Engineer: The target is bacterial small ribosomal subunit protein bS16: MGVRIRLRRAGKTNAPFYQIIVADARAPRDGKFIEKLGYYDPRNENLHIKMDRLQEWVKKGAQLSNPVKVLVKRWQKEKGETSKEEVRNDEGTD

The starting nanobody, numbered sequentially along its chain, is: QVQLVESGGGLVQAEGSLRLSCLVSGDVDEYYTAGWYRQAPGKQREFVARIDFLGNLNYADSVRGRFTISKDNSKKTLYLQMGSLQPEDTAVYYCRLVSLGIYWGQGTQVTVSS

Predicted complex (target, then binder):
Amino acid sequence: MGVRIRLRRAGKTNAPFYQIIVADARAPRDGKFIEKLGYYDPRNENLHIKMDRLQEWVKKGAQLSNPVKVLVKRWQKEKGETSKEEVRNDEGTD
Amino acid sequence: QVQLVESGGGLVQAEGSLRLSCLVSGDVDEYYTAGWYRQAPGKQREFVARIDFLGNLNYADSVRGRFTISKDNSKKTLYLQMGSLQPEDTAVYYCRLVSLGIYWGQGTQVTVSS
Repeated sequence: MGVRIRLRRAGKTNAPFYQIIVADARAPRDGKFIEKLGYYDPRNENLHIKMDRLQEWVKKGAQLSNPVKVLVKRWQKEKGETSKEEVRNDEGTD
Repeated sequence: QVQLVESGGGLVQAEGSLRLSCLVSGDVDEYYTAGWYRQAPGKQREFVARIDFLGNLNYADSVRGRFTISKDNSKKTLYLQMGSLQPEDTAVYYCRLVSLGIYWGQGTQVTVSS
């Protein structure tokens, strides 16, 4: 049975806010979800992901949607930059 | 639960080449960013190269064009092909992986003689 980790839009019409959710692949986009893993606010670029929970779902076969893959990559970049005290020249070109 | 083991370091003449390997073991899924860092004596650890799980590559300006990062998911191994080596490349090279956490290898010494 397919499980996906995807975005669910929330917030106001002109002020989108995204929840990162685990849902059955057959569930409607705006329907029930199994678990909320975090959020992304594009206005201030705030990102929060419960990565331990995400990893557990991936181990169980959950598939990341493409937008979630981009957010996970970004989360990993920000996490790597949080340890900057040990790495001074983290200025690789994108 | 994730371990990184570097190998392939050694002594090499200037303008020579070397290939570093980093074996990734333990409980890690496919969604990670990995890279190489280096630390010369008396200096801070610095970024060398990075590859993310989407296939994007990044290099420090000092190594661009000379070094190539790659990975082989079937062998769970990250590589750094180093060409046109100079004495300034002498350092301990560390493999780094970012997934749920941040993991480092113990490092492998690269010494480039003039």

Analyst: All structures and binding outcomes here are computed predictions, not measurements.

Engineer: The first candidate makes Thr33Ser in the binder's CDR1 and Ile102Val in CDR3. Thr33 hydrogen-bonds to target Gln76, and Ile102 rests against target Lys79. Is binding impaired?

Analyst: Yes, severely, in the prediction, and no reliable pose emerges. Each substitution trims a methyl group, perhaps loosening the fit, but their effects can't be separated.

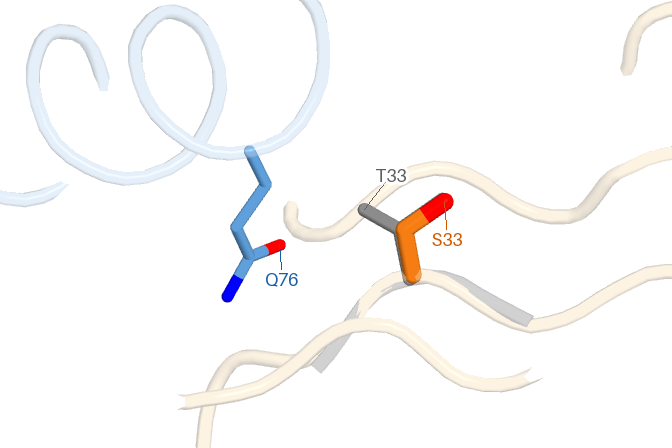
Thr33Ser near target Gln76, overlaid on the parent pose, with the old side chain gray, the new one orange and target residues blue. Dashes in these pictures mark polar contacts in a single prediction; some don't hold up in repeat predictions, and the text doesn't count them.

Engineer: In CDR3, Arg96 hydrogen-bonds to target Ser83 and the backbone of Gly80. Does the Arg96Leu variant hold on as well as before?

Analyst: No, it is predicted to hold on less well, with no dependable placement. Leucine's side chain cannot donate hydrogen bonds, which probably explains the loss.

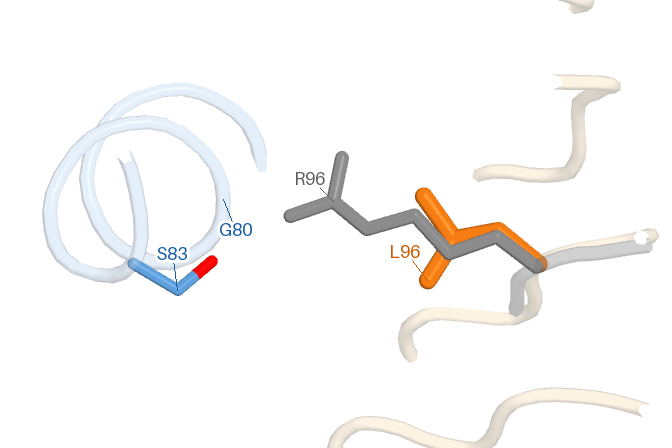
Arg96Leu overlaid on the parent pose, beside target Gly80 and Ser83.

Engineer: CDR1's Tyr31 lies against target Val58 and Leu64, with a backbone hydrogen bond to Gln76. CDR2's Asp52 salt-bridges to target Lys73. Could Tyr31Phe with Asp52Glu cost some grip?

Analyst: Yes, the modelled grip loosens and the pose becomes uncertain. Both are conservative, but the missing hydroxyl or the longer acid might matter.

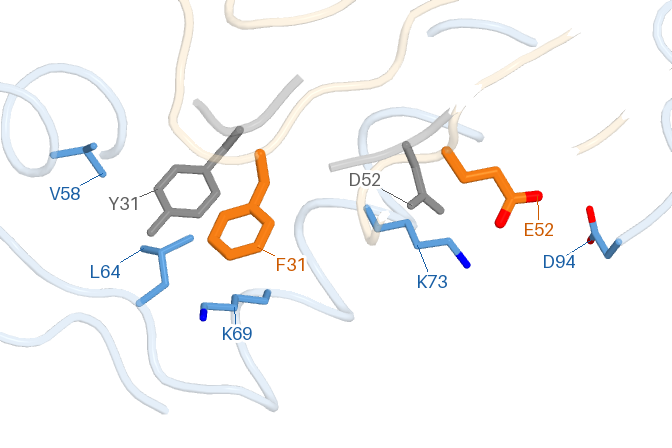
Tyr31Phe and Asp52Glu overlaid on the parent pose, near target Val58, Leu64 and Lys73.

Engineer: CDR1's Tyr32 only grazes target Gln76, while Arg96 bonds to target Gly80 and Ser83. After Tyr32Val and Arg96Pro, is binding more or less avid?

Analyst: Far less avid, the prediction suggests, with no credible pose. Proline, like leucine, forfeits arginine's hydrogen bonds and may also distort the backbone, though Tyr32Val could contribute.

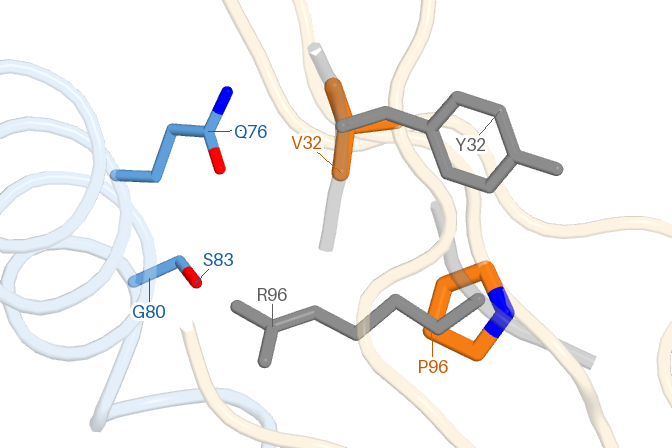
Arg96Pro and Tyr32Val overlaid on the parent pose, with target Gln76, Gly80 and Ser83.

Engineer: Asn56 in CDR2 scarcely reaches target Lys73. Good or bad for binding: Asn56Asp?

Analyst: Good, as predicted, and this becomes the parent sequence. Asp56 forms a salt bridge with Lys73, so adding negative charge at almost the same size is the likely gain. The pose shifts, and framework Gln44 loses contact with target Arg88.

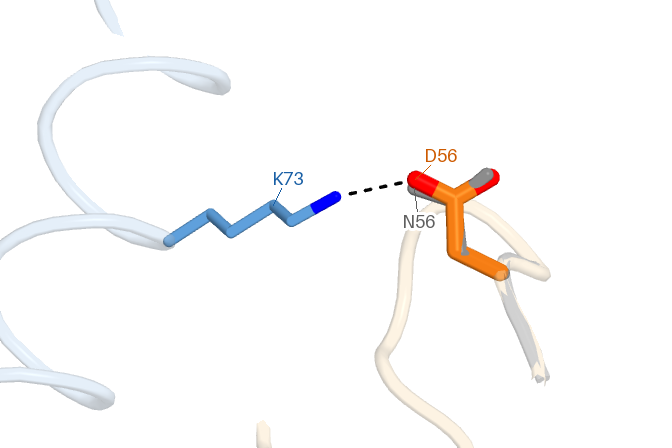
Asn56Asp beside target Lys73, with the old binder overlaid on the new pose.

Engineer: In CDR3, Leu100 sits against the target's Met51 and Asp52, and Gly101 brushes its Lys79. Is binding impaired by Leu100Asn with Gly101Ala?

Analyst: Not at all; predicted binding is enhanced, and both join the parent sequence. Asn100 contacts target Met51 and Gln55 and hydrogen-bonds to target Asp52, while Ala101 still only brushes Lys79. The pose moves, giving binder Val98 a backbone hydrogen bond to target Gln76. An amide plausibly suits this partly polar patch, though alanine may also steady the loop.

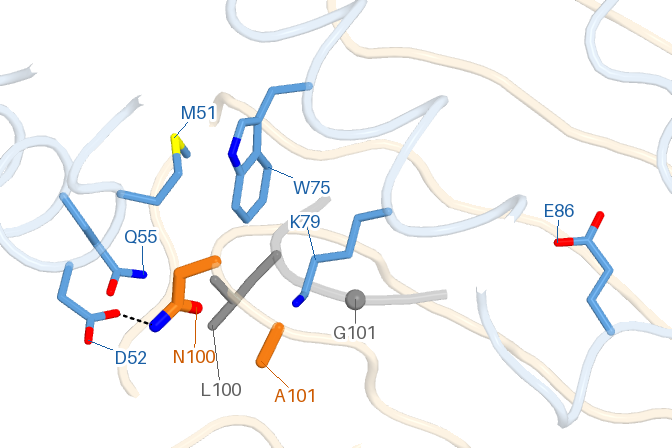
Leu100Asn and Gly101Ala with target Met51, Asp52, Gln55 and Lys79.

Engineer: Tyr31 now touches target Val58, Leu64 and Lys69, and binder Asp52 still pairs with target Lys73. Does the variant with Tyr31Glu and Asp52Glu hold on as well?

Analyst: No, its predicted hold is far weaker, and no trustworthy pose remains. A charge beside Val58 and Leu64 may be costly, but Asp52Glu also appeared in an earlier losing pair.

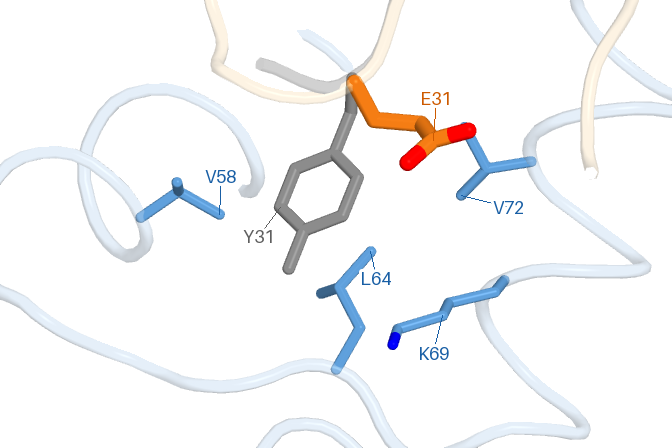
Tyr31Glu overlaid on the parent pose, among target Val58, Leu64, Lys69 and Val72.

Engineer: CDR1's Asp29 leans on target Val58, and Ile102 on target Lys79. Could Asp29Gln with Ile102Tyr cost some grip?

Analyst: Yes, the computed grip loosens sharply. Gln29 moves to target Gln55, and Tyr102 touches target Lys79 and Ser83. Binder Glu30 meets target Val58, while binder Tyr31 and Ser99 gain backbone hydrogen bonds to target Gln55 and Gln76, respectively. These added contacts don't explain the drop.

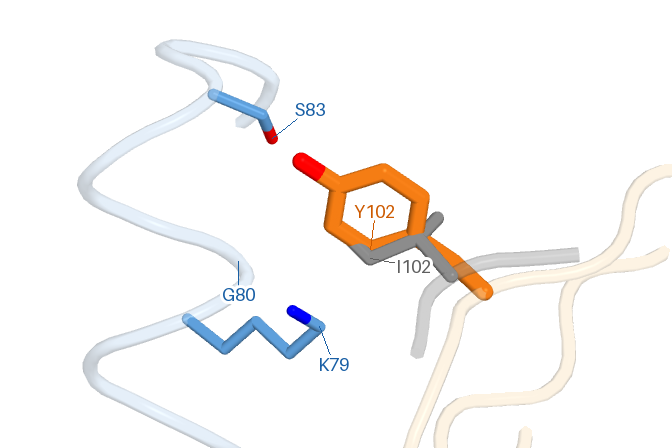
Ile102Tyr beside target Lys79, Gly80 and Ser83.

Engineer: Tyr31 covers target Val58, Leu64 and Lys69, and Ile102 meets target Lys79. After Tyr31His and Ile102Lys, is binding more or less avid?

Analyst: Much less avid in the model, which finds no convincing placement. Histidine may cover the nonpolar patch poorly, and Lys102 could repel Lys79.

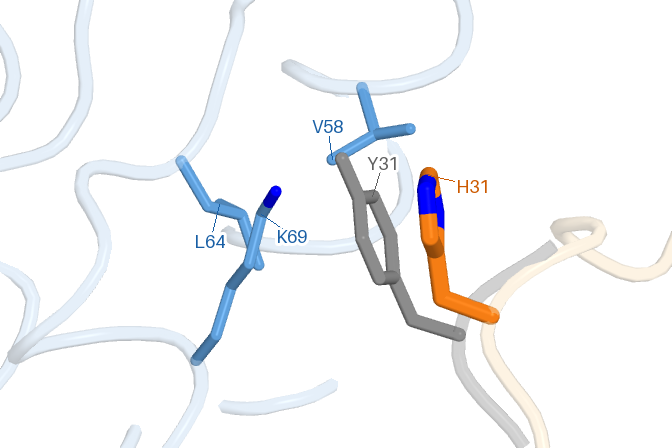
Tyr31His overlaid on the parent pose, near target Val58, Leu64 and Lys69.

Engineer: CDR1's Asp27 salt-bridges to target Lys59, and CDR3's Ser99 skims target Met51, Trp75 and Gln76. Good or bad: Asp27Glu with Ser99Lys?

Analyst: Very bad, by prediction, leaving the pose unresolved. Glutamate keeps the charge but changes its reach, and lysine may be too large for serine's space. Either could be responsible.

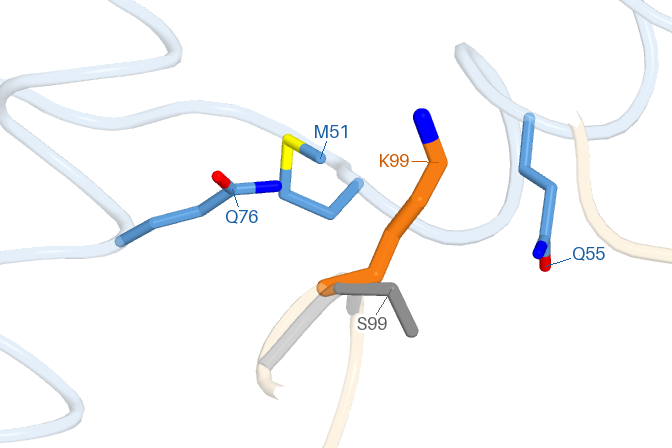
Ser99Lys overlaid on the parent pose, near target Met51, Gln55 and Gln76.

Engineer: CDR2's Arg50 forms a salt bridge with Glu91 in the target's acidic tail. Is binding impaired by Arg50Leu?

Analyst: Yes, predicted binding is heavily impaired, without a reliable pose. Losing that charge pairing is a likely cause, although arginine could also support the nanobody's own structure.

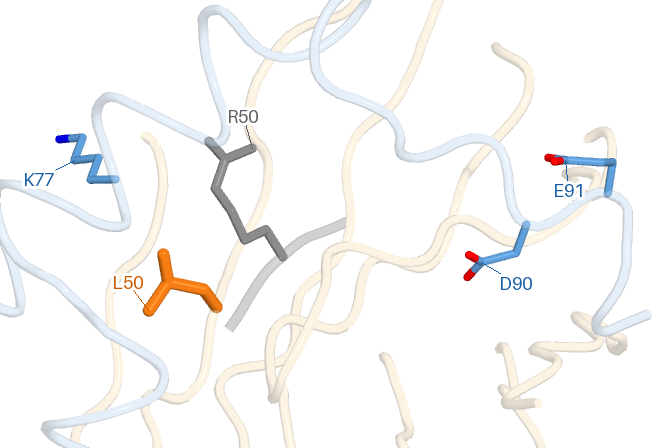
Arg50Leu with target Lys77, Asp90 and Glu91.

Engineer: CDR2's Phe53 nestles among target Lys69, Val72, Lys73 and Gln76, and Ile102 touches target Lys79. Does the variant with Phe53Tyr and Ile102Lys hold on as well?

Analyst: No, it is expected to hold on far less well, and its placement is unclear. The added hydroxyl may crowd that site, but Ile102Lys again puts like charges together, so neither is singled out.

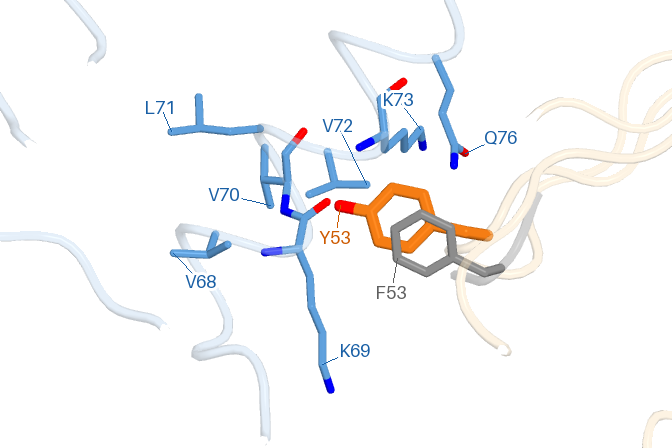
Phe53Tyr overlaid on the parent pose, among target Lys69, Val72, Lys73 and Gln76.

Engineer: Val98 contacts target Gln76 and Lys79, while Asn100 touches target Met51 and Gln55 and bonds to target Asp52. Could Val98Ile with Asn100His cost some grip?

Analyst: No, the predicted grip stays about as before, and the parent sequence is kept. Ile98 retains the backbone bond to Gln76 but leaves Lys79, His100 hydrogen-bonds to Gln55 instead, and binder Arg96 loses its bond to target Gly80. Similar chemistry at both positions may explain the tolerance.

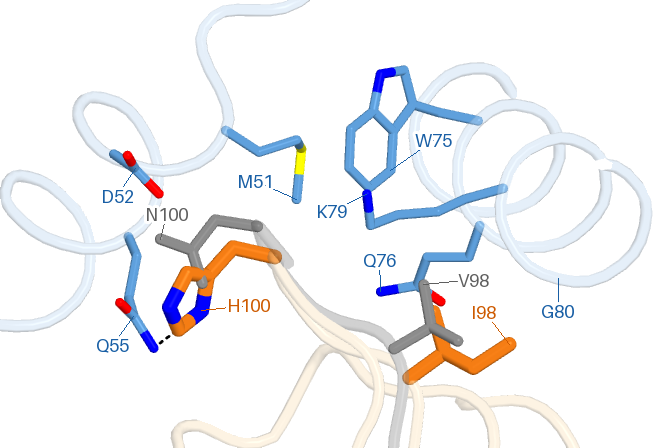
Asn100His and Val98Ile with target Met51, Asp52, Gln55, Gln76 and Lys79.

Engineer: Tyr31 lies on target Val58, Leu64 and Lys69, and Phe53 on the target helix around Val72. After Tyr31Arg and Phe53Ile, is binding more or less avid?

Analyst: Far less avid, as modelled, with no settled pose. Arginine would bring positive charge to a nonpolar patch beside Lys69, and isoleucine lacks phenylalanine's broad face. Both might contribute.

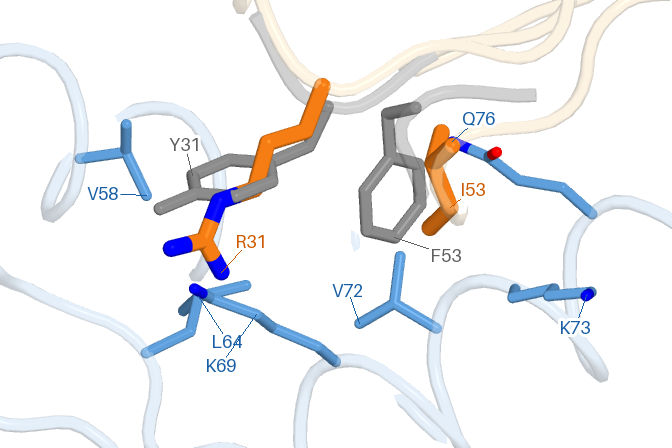
Tyr31Arg and Phe53Ile overlaid on the parent pose, with target Val58, Leu64, Lys69 and Val72.

Engineer: Asp29 and Tyr31 both touch target Val58, with Tyr31 also reaching Leu64, Lys69 and Gln76. Good or bad: Asp29Ser with Tyr31Leu?

Analyst: Good, the prediction says, and both enter the parent sequence. Ser29 hydrogen-bonds to target Gln55. Leu31 fits against target Gln55, Leu64 and Val72, with backbone bonds to Gln55 and Gln76. Binder Ser99 gains a backbone bond to target Gln76, and binder Asp27 one to target Lys59, despite nearing the like-charged Glu56. Smaller side chains may let CDR1 settle closer, though the credit can't be divided.

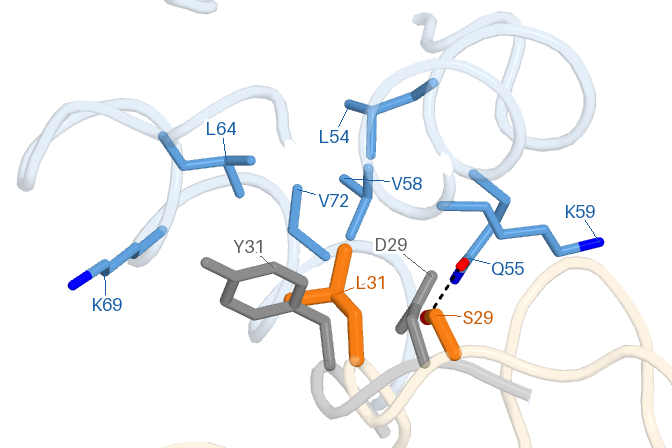
Tyr31Leu and Asp29Ser with target Gln55, Val58, Leu64 and Val72.

Engineer: Binder Asp52 pairs with target Lys73, and Ile102 rests on target Lys79. Is binding impaired by Asp52Gln with Ile102His?

Analyst: Yes, greatly, in the prediction, and no dependable pose appears. Glutamine cannot form the salt bridge, and histidine may fit less well along the lysine's carbon chain.

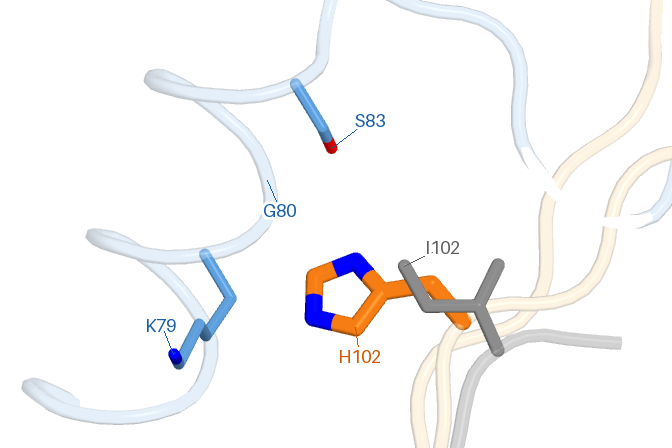
Ile102His overlaid on the parent pose, near target Lys79, Gly80 and Ser83.

Engineer: Which design comes out best overall?

Analyst: The one carrying Asp29Ser, Tyr31Leu, Asn56Asp, Leu100Asn and Gly101Ala, predicted to bind far better than the start, with a confidently modelled interface: QVQLVESGGGLVQAEGSLRLSCLVSGDVSELYTAGWYRQAPGKQREFVARIDFLGDLNYADSVRGRFTISKDNSKKTLYLQMGSLQPEDTAVYYCRLVSNAIYWGQGTQVTVSS

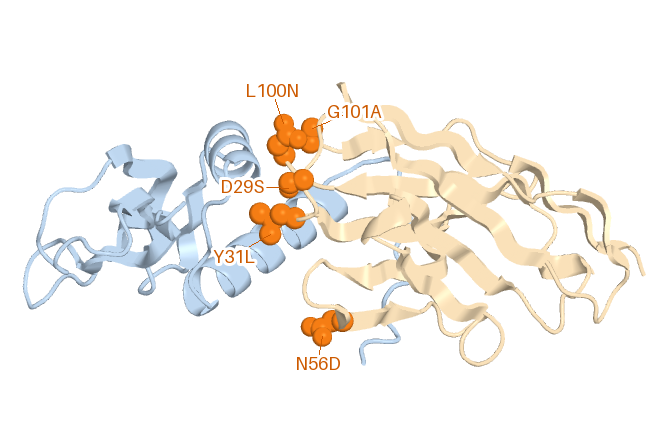
The final complex, with the target pale blue, the binder pale orange and side chains differing from the start as orange spheres.

Engineer: What does this target want from a binder?

Analyst: The predictions favor acids facing its lysines: binder Asp52 and Asp56 at Lys73, and Asp27 at Lys59. They favor nonpolar side chains alongside, with binder Leu31 on target Leu64 and Val72, Phe53 and Leu54 against Lys69 and Lys73, and Val98 and Ile102 on Lys79. Polar partners complete the fit: binder Ser29 for target Gln55, Thr33 and nearby backbones for Gln76, and Asn100 for the target's Asp52.

They disfavor leucine in place of binder Arg96 or Arg50, even though Arg50 shows no clear contact in the final complex. Charge at binder position 31, lysine at 99 and replacing binder Asp52, Phe53 or Ile102 also look best avoided, though that evidence comes only from paired substitutions.